# Reading a minibinder's interface with a bacterial toxin

The target is a bacterial toxin, possibly a single domain of it. Its binding site combines hydrophobic side chains from strands and a helix with glycine-rich loops.

Target sequence: MASTGVHPRVCLRHPELSEDDVLAAWKGVIASSPRLQKDRDEYVAVGFDGNGRLLEMVAVRGANGHWLIYHAMTPPSARTLGELGMGR

Starting binder, 89 residues: DEDEEAREDAIAIVVRAAYEIVKEGREDVKKGLIRFVHNNLGDLSEDEFEREVRRILRSNREARLEFASDPAEVLEFLREAFRAAKRER

Predicted structure:
Amino acid sequence: MASTGVHPRVCLRHPELSEDDVLAAWKGVIASSPRLQKDRDEYVAVGFDGNGRLLEMVAVRGANGHWLIYHAMTPPSARTLGELGMGR
Amino acid sequence: DEDEEAREDAIAIVVRAAYEIVKEGREDVKKGLIRFVHNNLGDLSEDEFEREVRRILRSNREARLEFASDPAEVLEFLREAFRAAKRER
Repeated sequence: MASTGVHPRVCLRHPELSEDDVLAAWKGVIASSPRLQKDRDEYVAVGFDGNGRLLEMVAVRGANGHWLIYHAMTPPSARTLGELGMGR
Repeated sequence: DEDEEAREDAIAIVVRAAYEIVKEGREDVKKGLIRFVHNNLGDLSEDEFEREVRRILRSNREARLEFASDPAEVLEFLREAFRAAKRER
């Protein structure tokens, strides 16, 4: 059974976010895209956190199938929206 | 100018989320969408909101984006979602 964790640095860097907010946004992902990485399985995604905020997230999937979200912020950057085909 | 860009981003987000709900069956994200509309687009009138949605749908179709299909269904869903967002307390 795969699990999803939130790296401690996320909430340290973005104290307006809780781990629960990030996990809710992960469950509510509306768009995601893989990044081209040689040594890891990395995805950028956006999802609603249950408080009416859209969060951008970056996560890696480990060899064991577990996810680690190591970046999250709100609102999403223009770069992230562009990567997901949602930008101007 | 920054406010205009933020509004355009918010409308594009809303259109994409509506597509996921309507075409991909993602009813699980509907509540989050309504709250997002309430928080970020609540100062728009219904007419202003629809105008912006139509503009984004047209732009997405001109760019031939996958999630630009069935614009009438997306628009009708968003009309209802916007009304629901106005009732949010």

The binder meets this site mainly through its first and second helices. All structures and effects on binding described here come from computed models, not measurements. Each candidate mutates the binder and is compared with the parent sequence, the best design up to that point.

## 1. Positions 32 and 67

What follows from changing glycine 32 to proline and phenylalanine 67 to valine?

Predicted stability is essentially unchanged, so the parent stays. In the second helix, Pro32 rests against the target's Phe48, which glycine only grazed, but the binder's Leu33 loses that ring and Arg35 loses a hydrogen bond. Gains and losses may cancel. Loop position 67 has little contact either way.

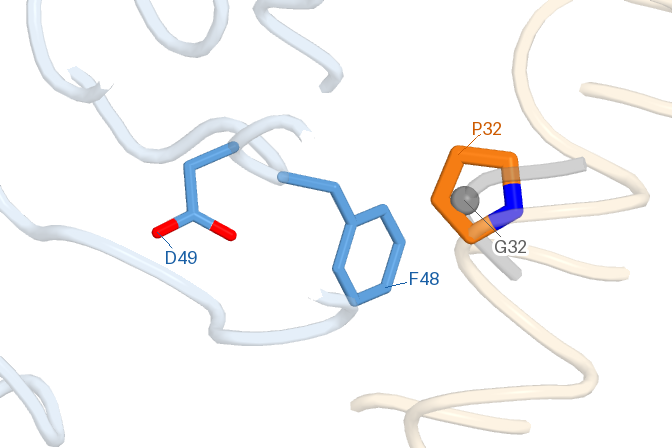
Glycine 32 to proline near target Phe48 and Asp49, with the old side chain gray, the new one orange and target residues blue. Each close-up shows one of several predicted models, with close polar atoms joined by dashes; the text follows the consensus of the predictions, so the two can differ.

## 2. Positions 12 and 20

How does the first helix take alanine 12 to aspartate and glutamate 20 to aspartate?

The pair is predicted to destabilize the complex greatly and is dropped. Asp12 gains a hydrogen bond to the target's Gly87 backbone, but the shorter Asp20 hardly reaches the target's Ile30, which glutamate lay against. Aspartate's poor helix propensity may add to the cost.

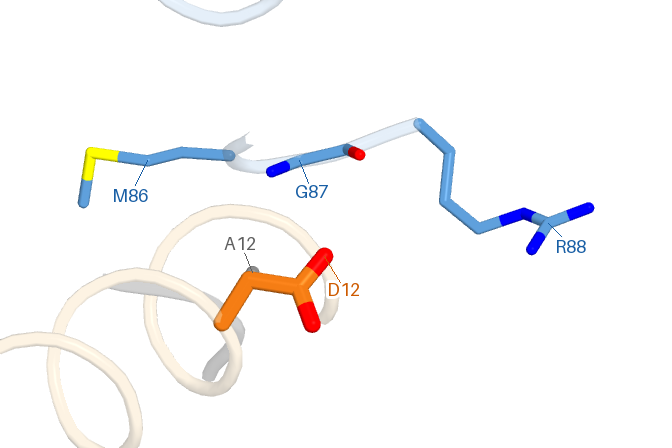
Alanine 12 to aspartate beside target Met86, Gly87 and Arg88.

## 3. Positions 16, 28 and 40

What happens with arginine 16 to leucine, aspartate 28 to methionine and asparagine 40 to glutamine?

A large destabilization is predicted, and the parent stays. Leu16 keeps arginine's contact with the target's Met86, Met28 settles against the target's Lys27, and position 40 remains marginal. The binder's Asp9 loses the target's Leu81, but these contacts hardly explain so large a drop.

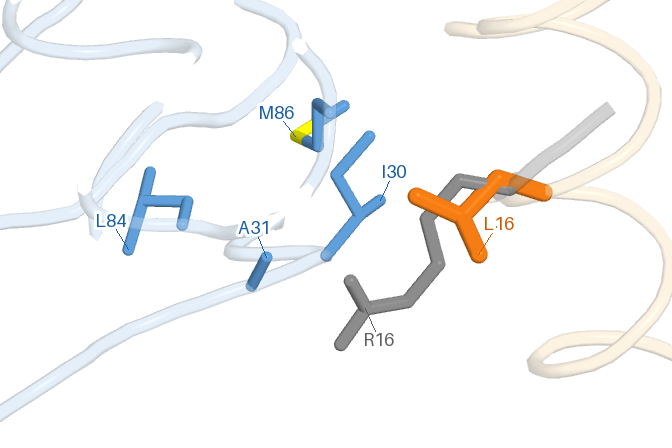
Arginine 16 to leucine near target Ile30, Leu84 and Met86.

## 4. Positions 16, 29 and 33

How does a candidate fare with arginine 16 to lysine, valine 29 to leucine and leucine 33 to lysine?

It is predicted to destabilize the complex severely and is discarded. Lys16 keeps the target's Met86 and adds its Ile30, while Leu29 preserves valine's contacts. Lys33, however, nearly lets go of the target's Phe48. Replacing a hydrophobic partner of that ring with a charge is a plausible cause.

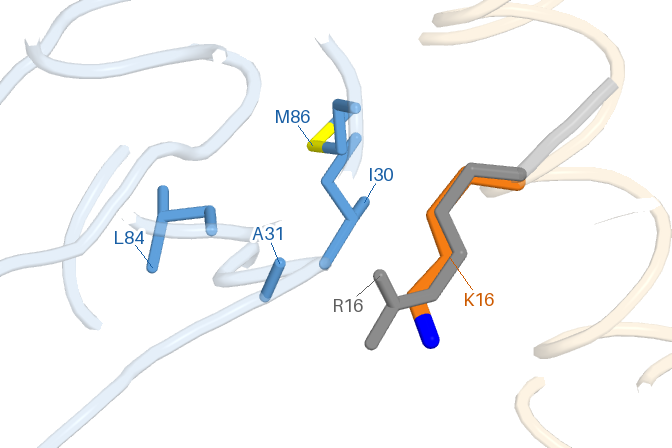
Arginine 16 to lysine near target Ile30 and Met86.

## 5. Positions 17, 35 and 36

What comes of alanine 17 to methionine, arginine 35 to glutamate and phenylalanine 36 to lysine?

The predicted complex is far less stable, with no reliable placement of the binder, so the parent stays. There, Ala17 and Phe36 both contact the target's Phe48, and Arg35 hydrogen-bonds to its Gly50 backbone. Crowding, burying a charge or removing the bond donor could each contribute.

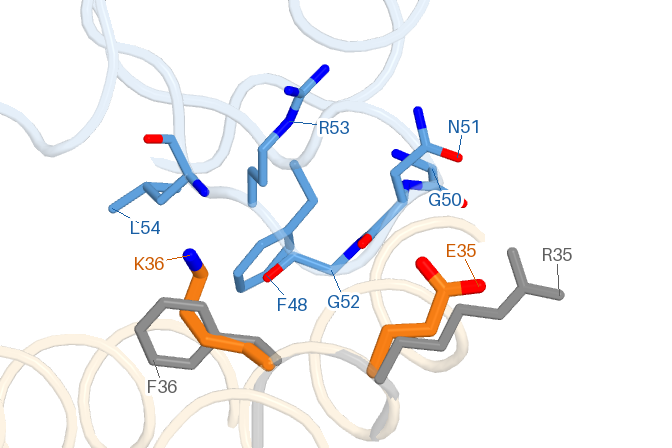
Phenylalanine 36 to lysine and arginine 35 to glutamate, overlaid on the parent's pose near target Phe48, Gly50 and Leu54.

## 6. Positions 35 and 36

What about arginine 35 to lysine with phenylalanine 36 to tyrosine?

These mutations are predicted to stabilize the complex, and the candidate becomes the parent. Lys35 still bonds to the target's Gly50 backbone, and Tyr36 still covers its Phe48, Gly52 and Leu54. A donor and an aromatic ring are preserved, though the unchanged contacts leave the gain unexplained.

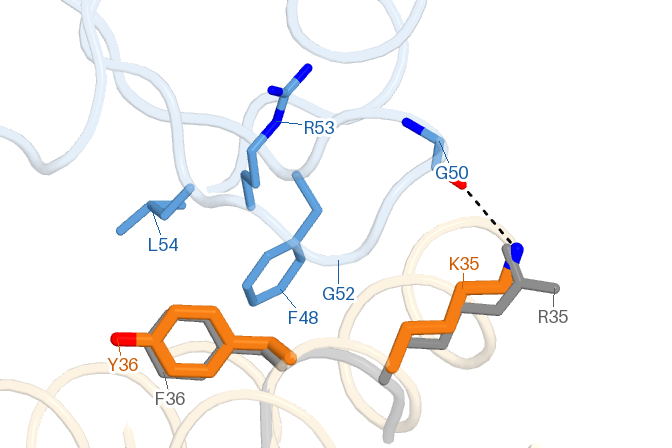
Phenylalanine 36 to tyrosine and arginine 35 to lysine near target Phe48, Gly50, Gly52 and Leu54.

## 7. Positions 5 and 17

How does the complex respond to glutamate 5 to tyrosine and alanine 17 to lysine?

The model predicts strong destabilization, and both are dropped. Tyr5 gives up glutamate's contact with the target's Arg88. Lys17 only skims the target's Ile30 and Ala31, where alanine nestled against Ile30 and Phe48. The binder shifts and its Ile13 loses hydrophobic contacts, suggesting that a long, charged side chain fits poorly at 17.

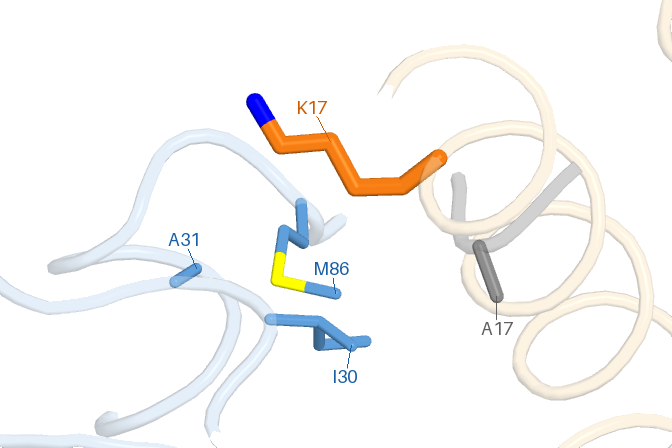
Alanine 17 to lysine near target Ile30, Ala31 and Met86, with the old binder overlaid on the new pose.

## 8. Positions 20 and 66

What is the effect of glutamate 20 to threonine and glutamate 66 to arginine?

The complex is predicted to gain stability, and both mutations carry forward. In this parent, Glu20 only brushes the target's Ile30, whereas threonine lies against it and hydrogen-bonds to its backbone, a fitting use of a methyl and a hydroxyl. Loop residue 66, previously unengaged, now bonds to the target's Gly85 backbone. Either mutation could supply the gain.

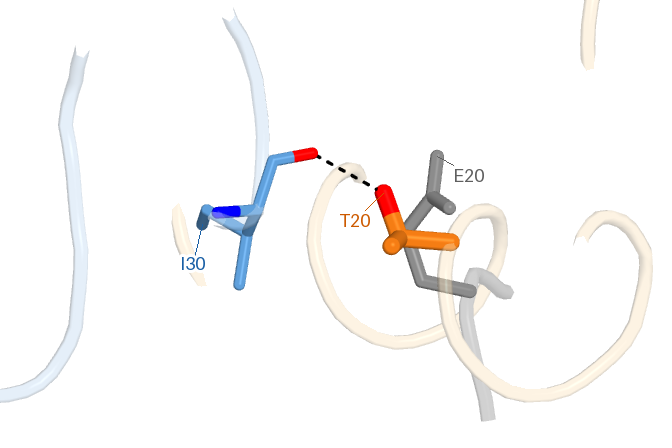
Glutamate 20 to threonine beside target Ile30.

## 9. Positions 17 and 32

Where do alanine 17 to arginine and glycine 32 to isoleucine lead?

They are predicted to destabilize the complex heavily, leaving its arrangement uncertain, and neither is kept. Both replace tiny residues facing the target's Phe48. The added bulk may keep the helices from seating against the hydrophobic surface.

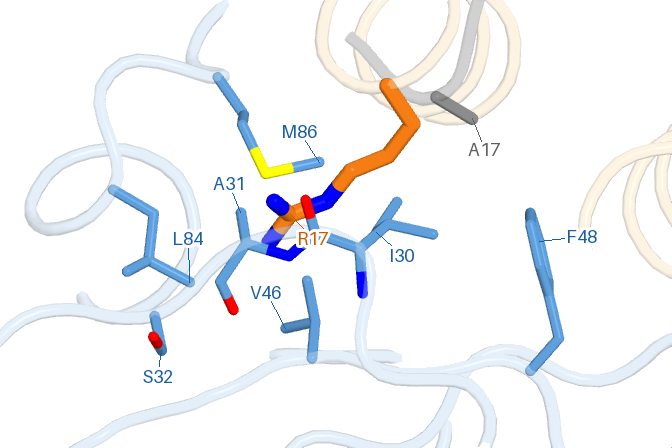
Alanine 17 to arginine, overlaid on the parent's pose near target Ile30, Phe48 and Met86.

## 10. Positions 13 and 26

What results from isoleucine 13 to methionine and arginine 26 to asparagine?

Predicted stability falls steeply, so the parent stays. Met13 retains isoleucine's contacts with the target's Leu54, Leu81 and Met86. In the loop between the helices, Asn26 loses arginine's hydrogen bonds to the target's Lys27 and Val29 backbone, probably for lack of reach. The binder's Thr20 also slips from the target's Ile30.

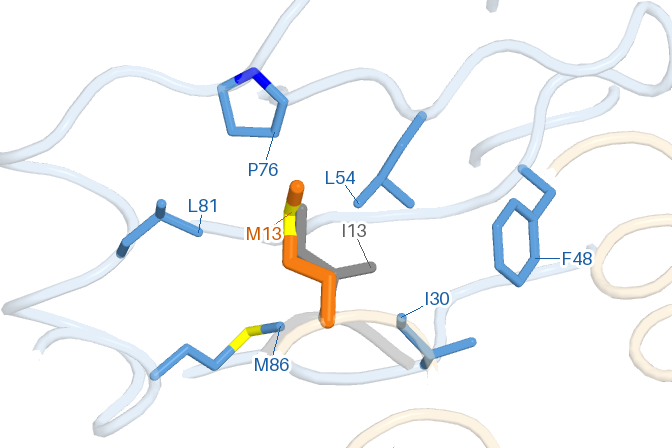
Isoleucine 13 to methionine among target Leu54, Leu81 and Met86.

## 11. Positions 37, 39 and 62

What do valine 37 to isoleucine, asparagine 39 to arginine and glutamate 62 to histidine do together?

They are predicted to stabilize the complex, giving a new parent. Arg39 keeps asparagine's bond to the target's Asn51 backbone and also lies along its Gly52 and Arg53, despite the neighboring positive charge. The binder's Asn40 gains a bond to that Gly52 backbone. Position 37 stays off the interface, and His62 loosens contact with the target's tail, so the fuller grip around Gly52 is a likely, though unproven, explanation.

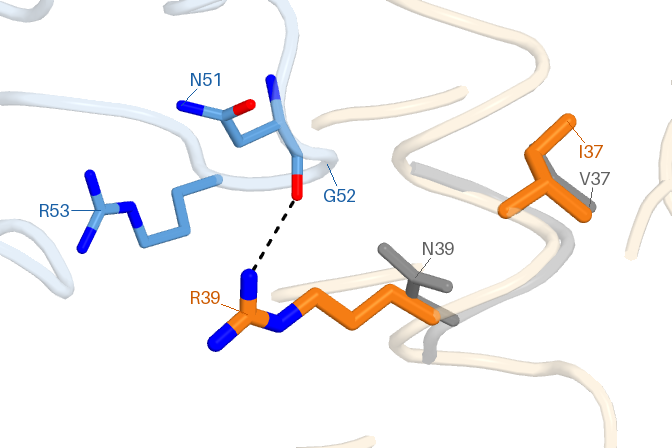
Asparagine 39 to arginine and valine 37 to isoleucine, shown with target Asn51, Gly52 and Arg53.

## 12. Positions 26 and 39

How do arginine 26 to histidine and arginine 39 to threonine compare with the parent?

The pair is predicted to destabilize the complex and is set aside. His26 loses the bonds to the target's Lys27 and Val29 backbone. Thr39 touches the target's Gly52 but gives up the bond to its Asn51. These losses apparently outweigh any relief of charge repulsion.

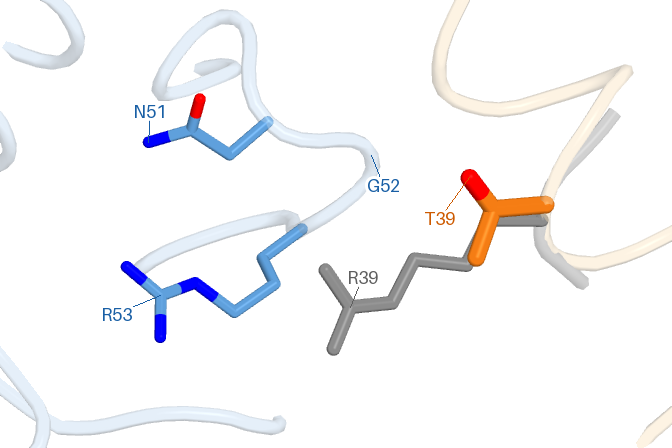
Arginine 39 to threonine beside target Asn51, Gly52 and Arg53.

## 13. Positions 8, 17 and 35

What happens on changing glutamate 8 to glutamine, alanine 17 to leucine and lysine 35 to tyrosine?

A major loss of stability is predicted, and the parent stays. Leu17 extends alanine's contacts to the target's Leu54 and Met86, but Gln8 withdraws from its Arg88 and Tyr35 loses the bond to its Gly50. The binder's Thr20 also loses its hydrogen bond, hinting that even hydrophobic bulk at 17 displaces neighbors.

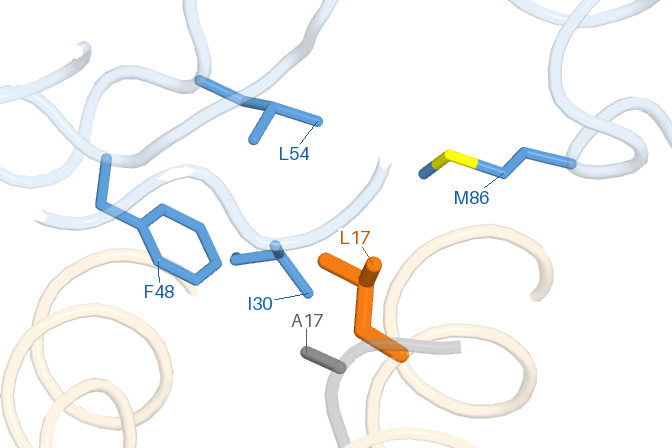
Alanine 17 to leucine among target Ile30, Phe48, Leu54 and Met86.

## 14. Positions 9, 35 and 61

What is the outcome of aspartate 9 to tyrosine, lysine 35 to alanine and arginine 61 to lysine?

This candidate is predicted to destabilize the complex and is not kept. Tyr9 and loop residue Lys61 touch the target's Arg88, but its salt bridges to binder positions 5 and 9 disappear. Ala35 cannot make lysine's bond to the target's Gly50. Added packing seems a poor substitute for these polar links.

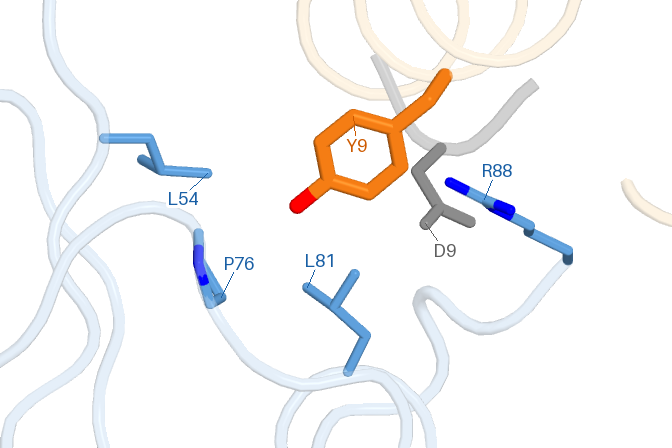
Aspartate 9 to tyrosine near target Leu81 and Arg88.

## 15. Positions 13 and 33

How does the binder fare with isoleucine 13 to glutamine and leucine 33 to proline?

The complex is predicted to be much less stable, and both are dropped. Polar Gln13 scarcely meets the target's Leu54 and Leu81, which isoleucine pressed against. Pro33 still contacts the target's Phe48 but may distort the second helix. The binder's Glu5 also loses its salt bridge.

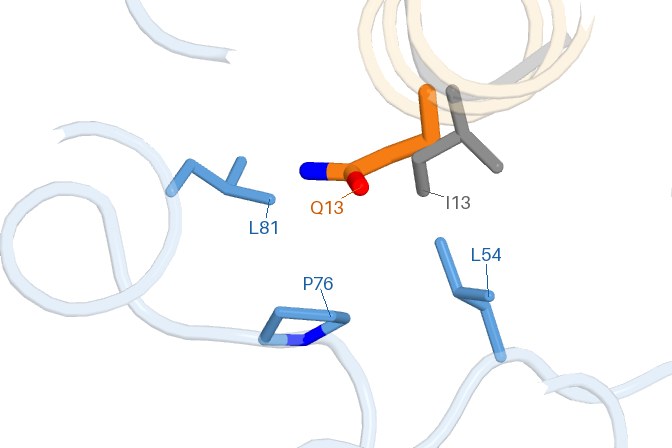
Isoleucine 13 to glutamine near target Leu54, Pro76 and Leu81, with the old binder overlaid on the new pose.

## 16. Positions 5 and 28

What follows from glutamate 5 to glutamine and aspartate 28 to glutamate?

Destabilization is predicted, so the parent stays. Gln5 still touches the target's Arg88 but lacks the charge for a salt bridge, a likely cost. Position 28 remains peripheral, and the binder's Asp9 and Ile13 both lose the target's Leu81.

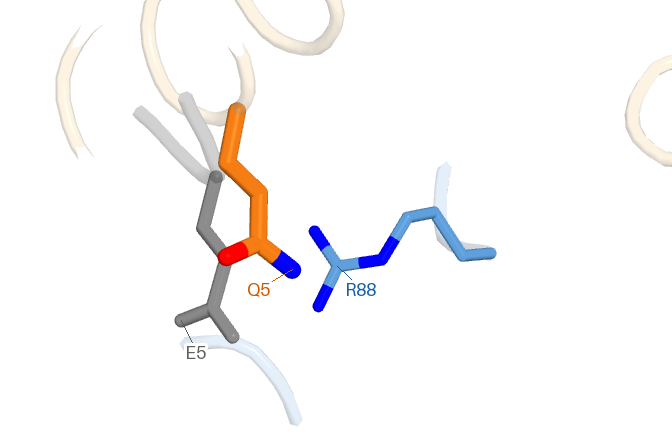
Glutamate 5 to glutamine beside target Arg88.

## 17. Positions 29 and 39

What comes of valine 29 to leucine and arginine 39 to lysine?

Predicted stability holds about level, and the parent is retained. Leu29 matches valine's contacts with the target's Gly28 and Ile30. Lys39 keeps the target's Gly52 but loses both the bond to its Asn51 and the close approach to its positive Arg53, effects that may offset each other.

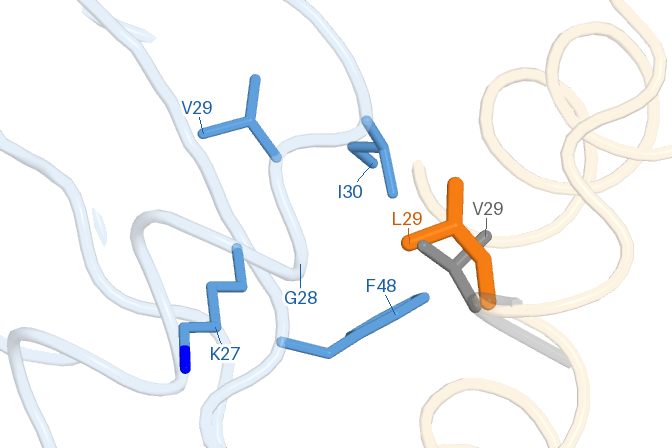
Valine 29 to leucine near target Gly28, Ile30 and Phe48.

## The resulting design

Candidate 11 is the best overall, predicted to form a far more stable complex than the starting binder, with a confidently modelled interface. It carries Thr20, Lys35, Tyr36, Ile37, Arg39, His62 and Arg66.

Final sequence: DEDEEAREDAIAIVVRAAYTIVKEGREDVKKGLIKYIHRNLGDLSEDEFEREVRRILRSNRHARLRFASDPAEVLEFLREAFRAAKRER

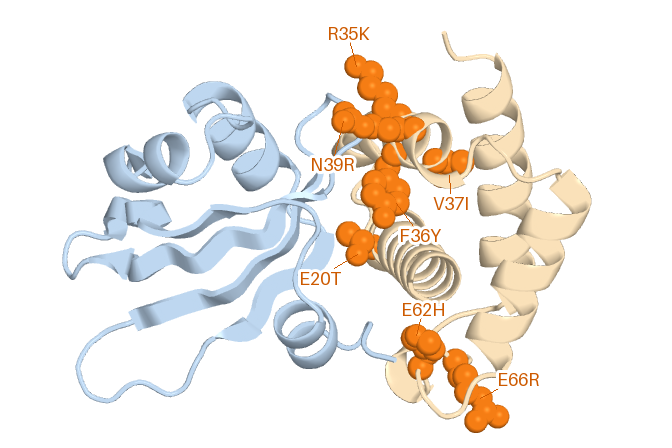
The whole final complex, with the target pale blue, the binder pale orange and side chains that differ from the start as orange spheres.

## What this target wants

The predictions favor hydrophobic cover for the target's Ile30, Phe48, Leu54 and Leu81. The binder supplies it with isoleucine at 13, alanine at 17, valine or leucine at 29, leucine at 33 and an aromatic ring at 36.

Around that patch, they favor side chains that hydrogen-bond to the target's backbone: Thr20, Arg26, Lys35, Arg39 and Asn40, although lysine appears tolerable at 39. Acidic binder residues at 5, 8 and 9 suit the target's Arg88, and Arg16 lies against its Met86. The bond made by Arg66 does not persist in the final model.

The predictions argue against enlarging position 17, replacing Arg16, shortening Arg26, removing the charges at 5 and 9, or placing polar side chains or helix breakers in the hydrophobic patch. Because every candidate combines mutations, these preferences for individual positions remain inferences.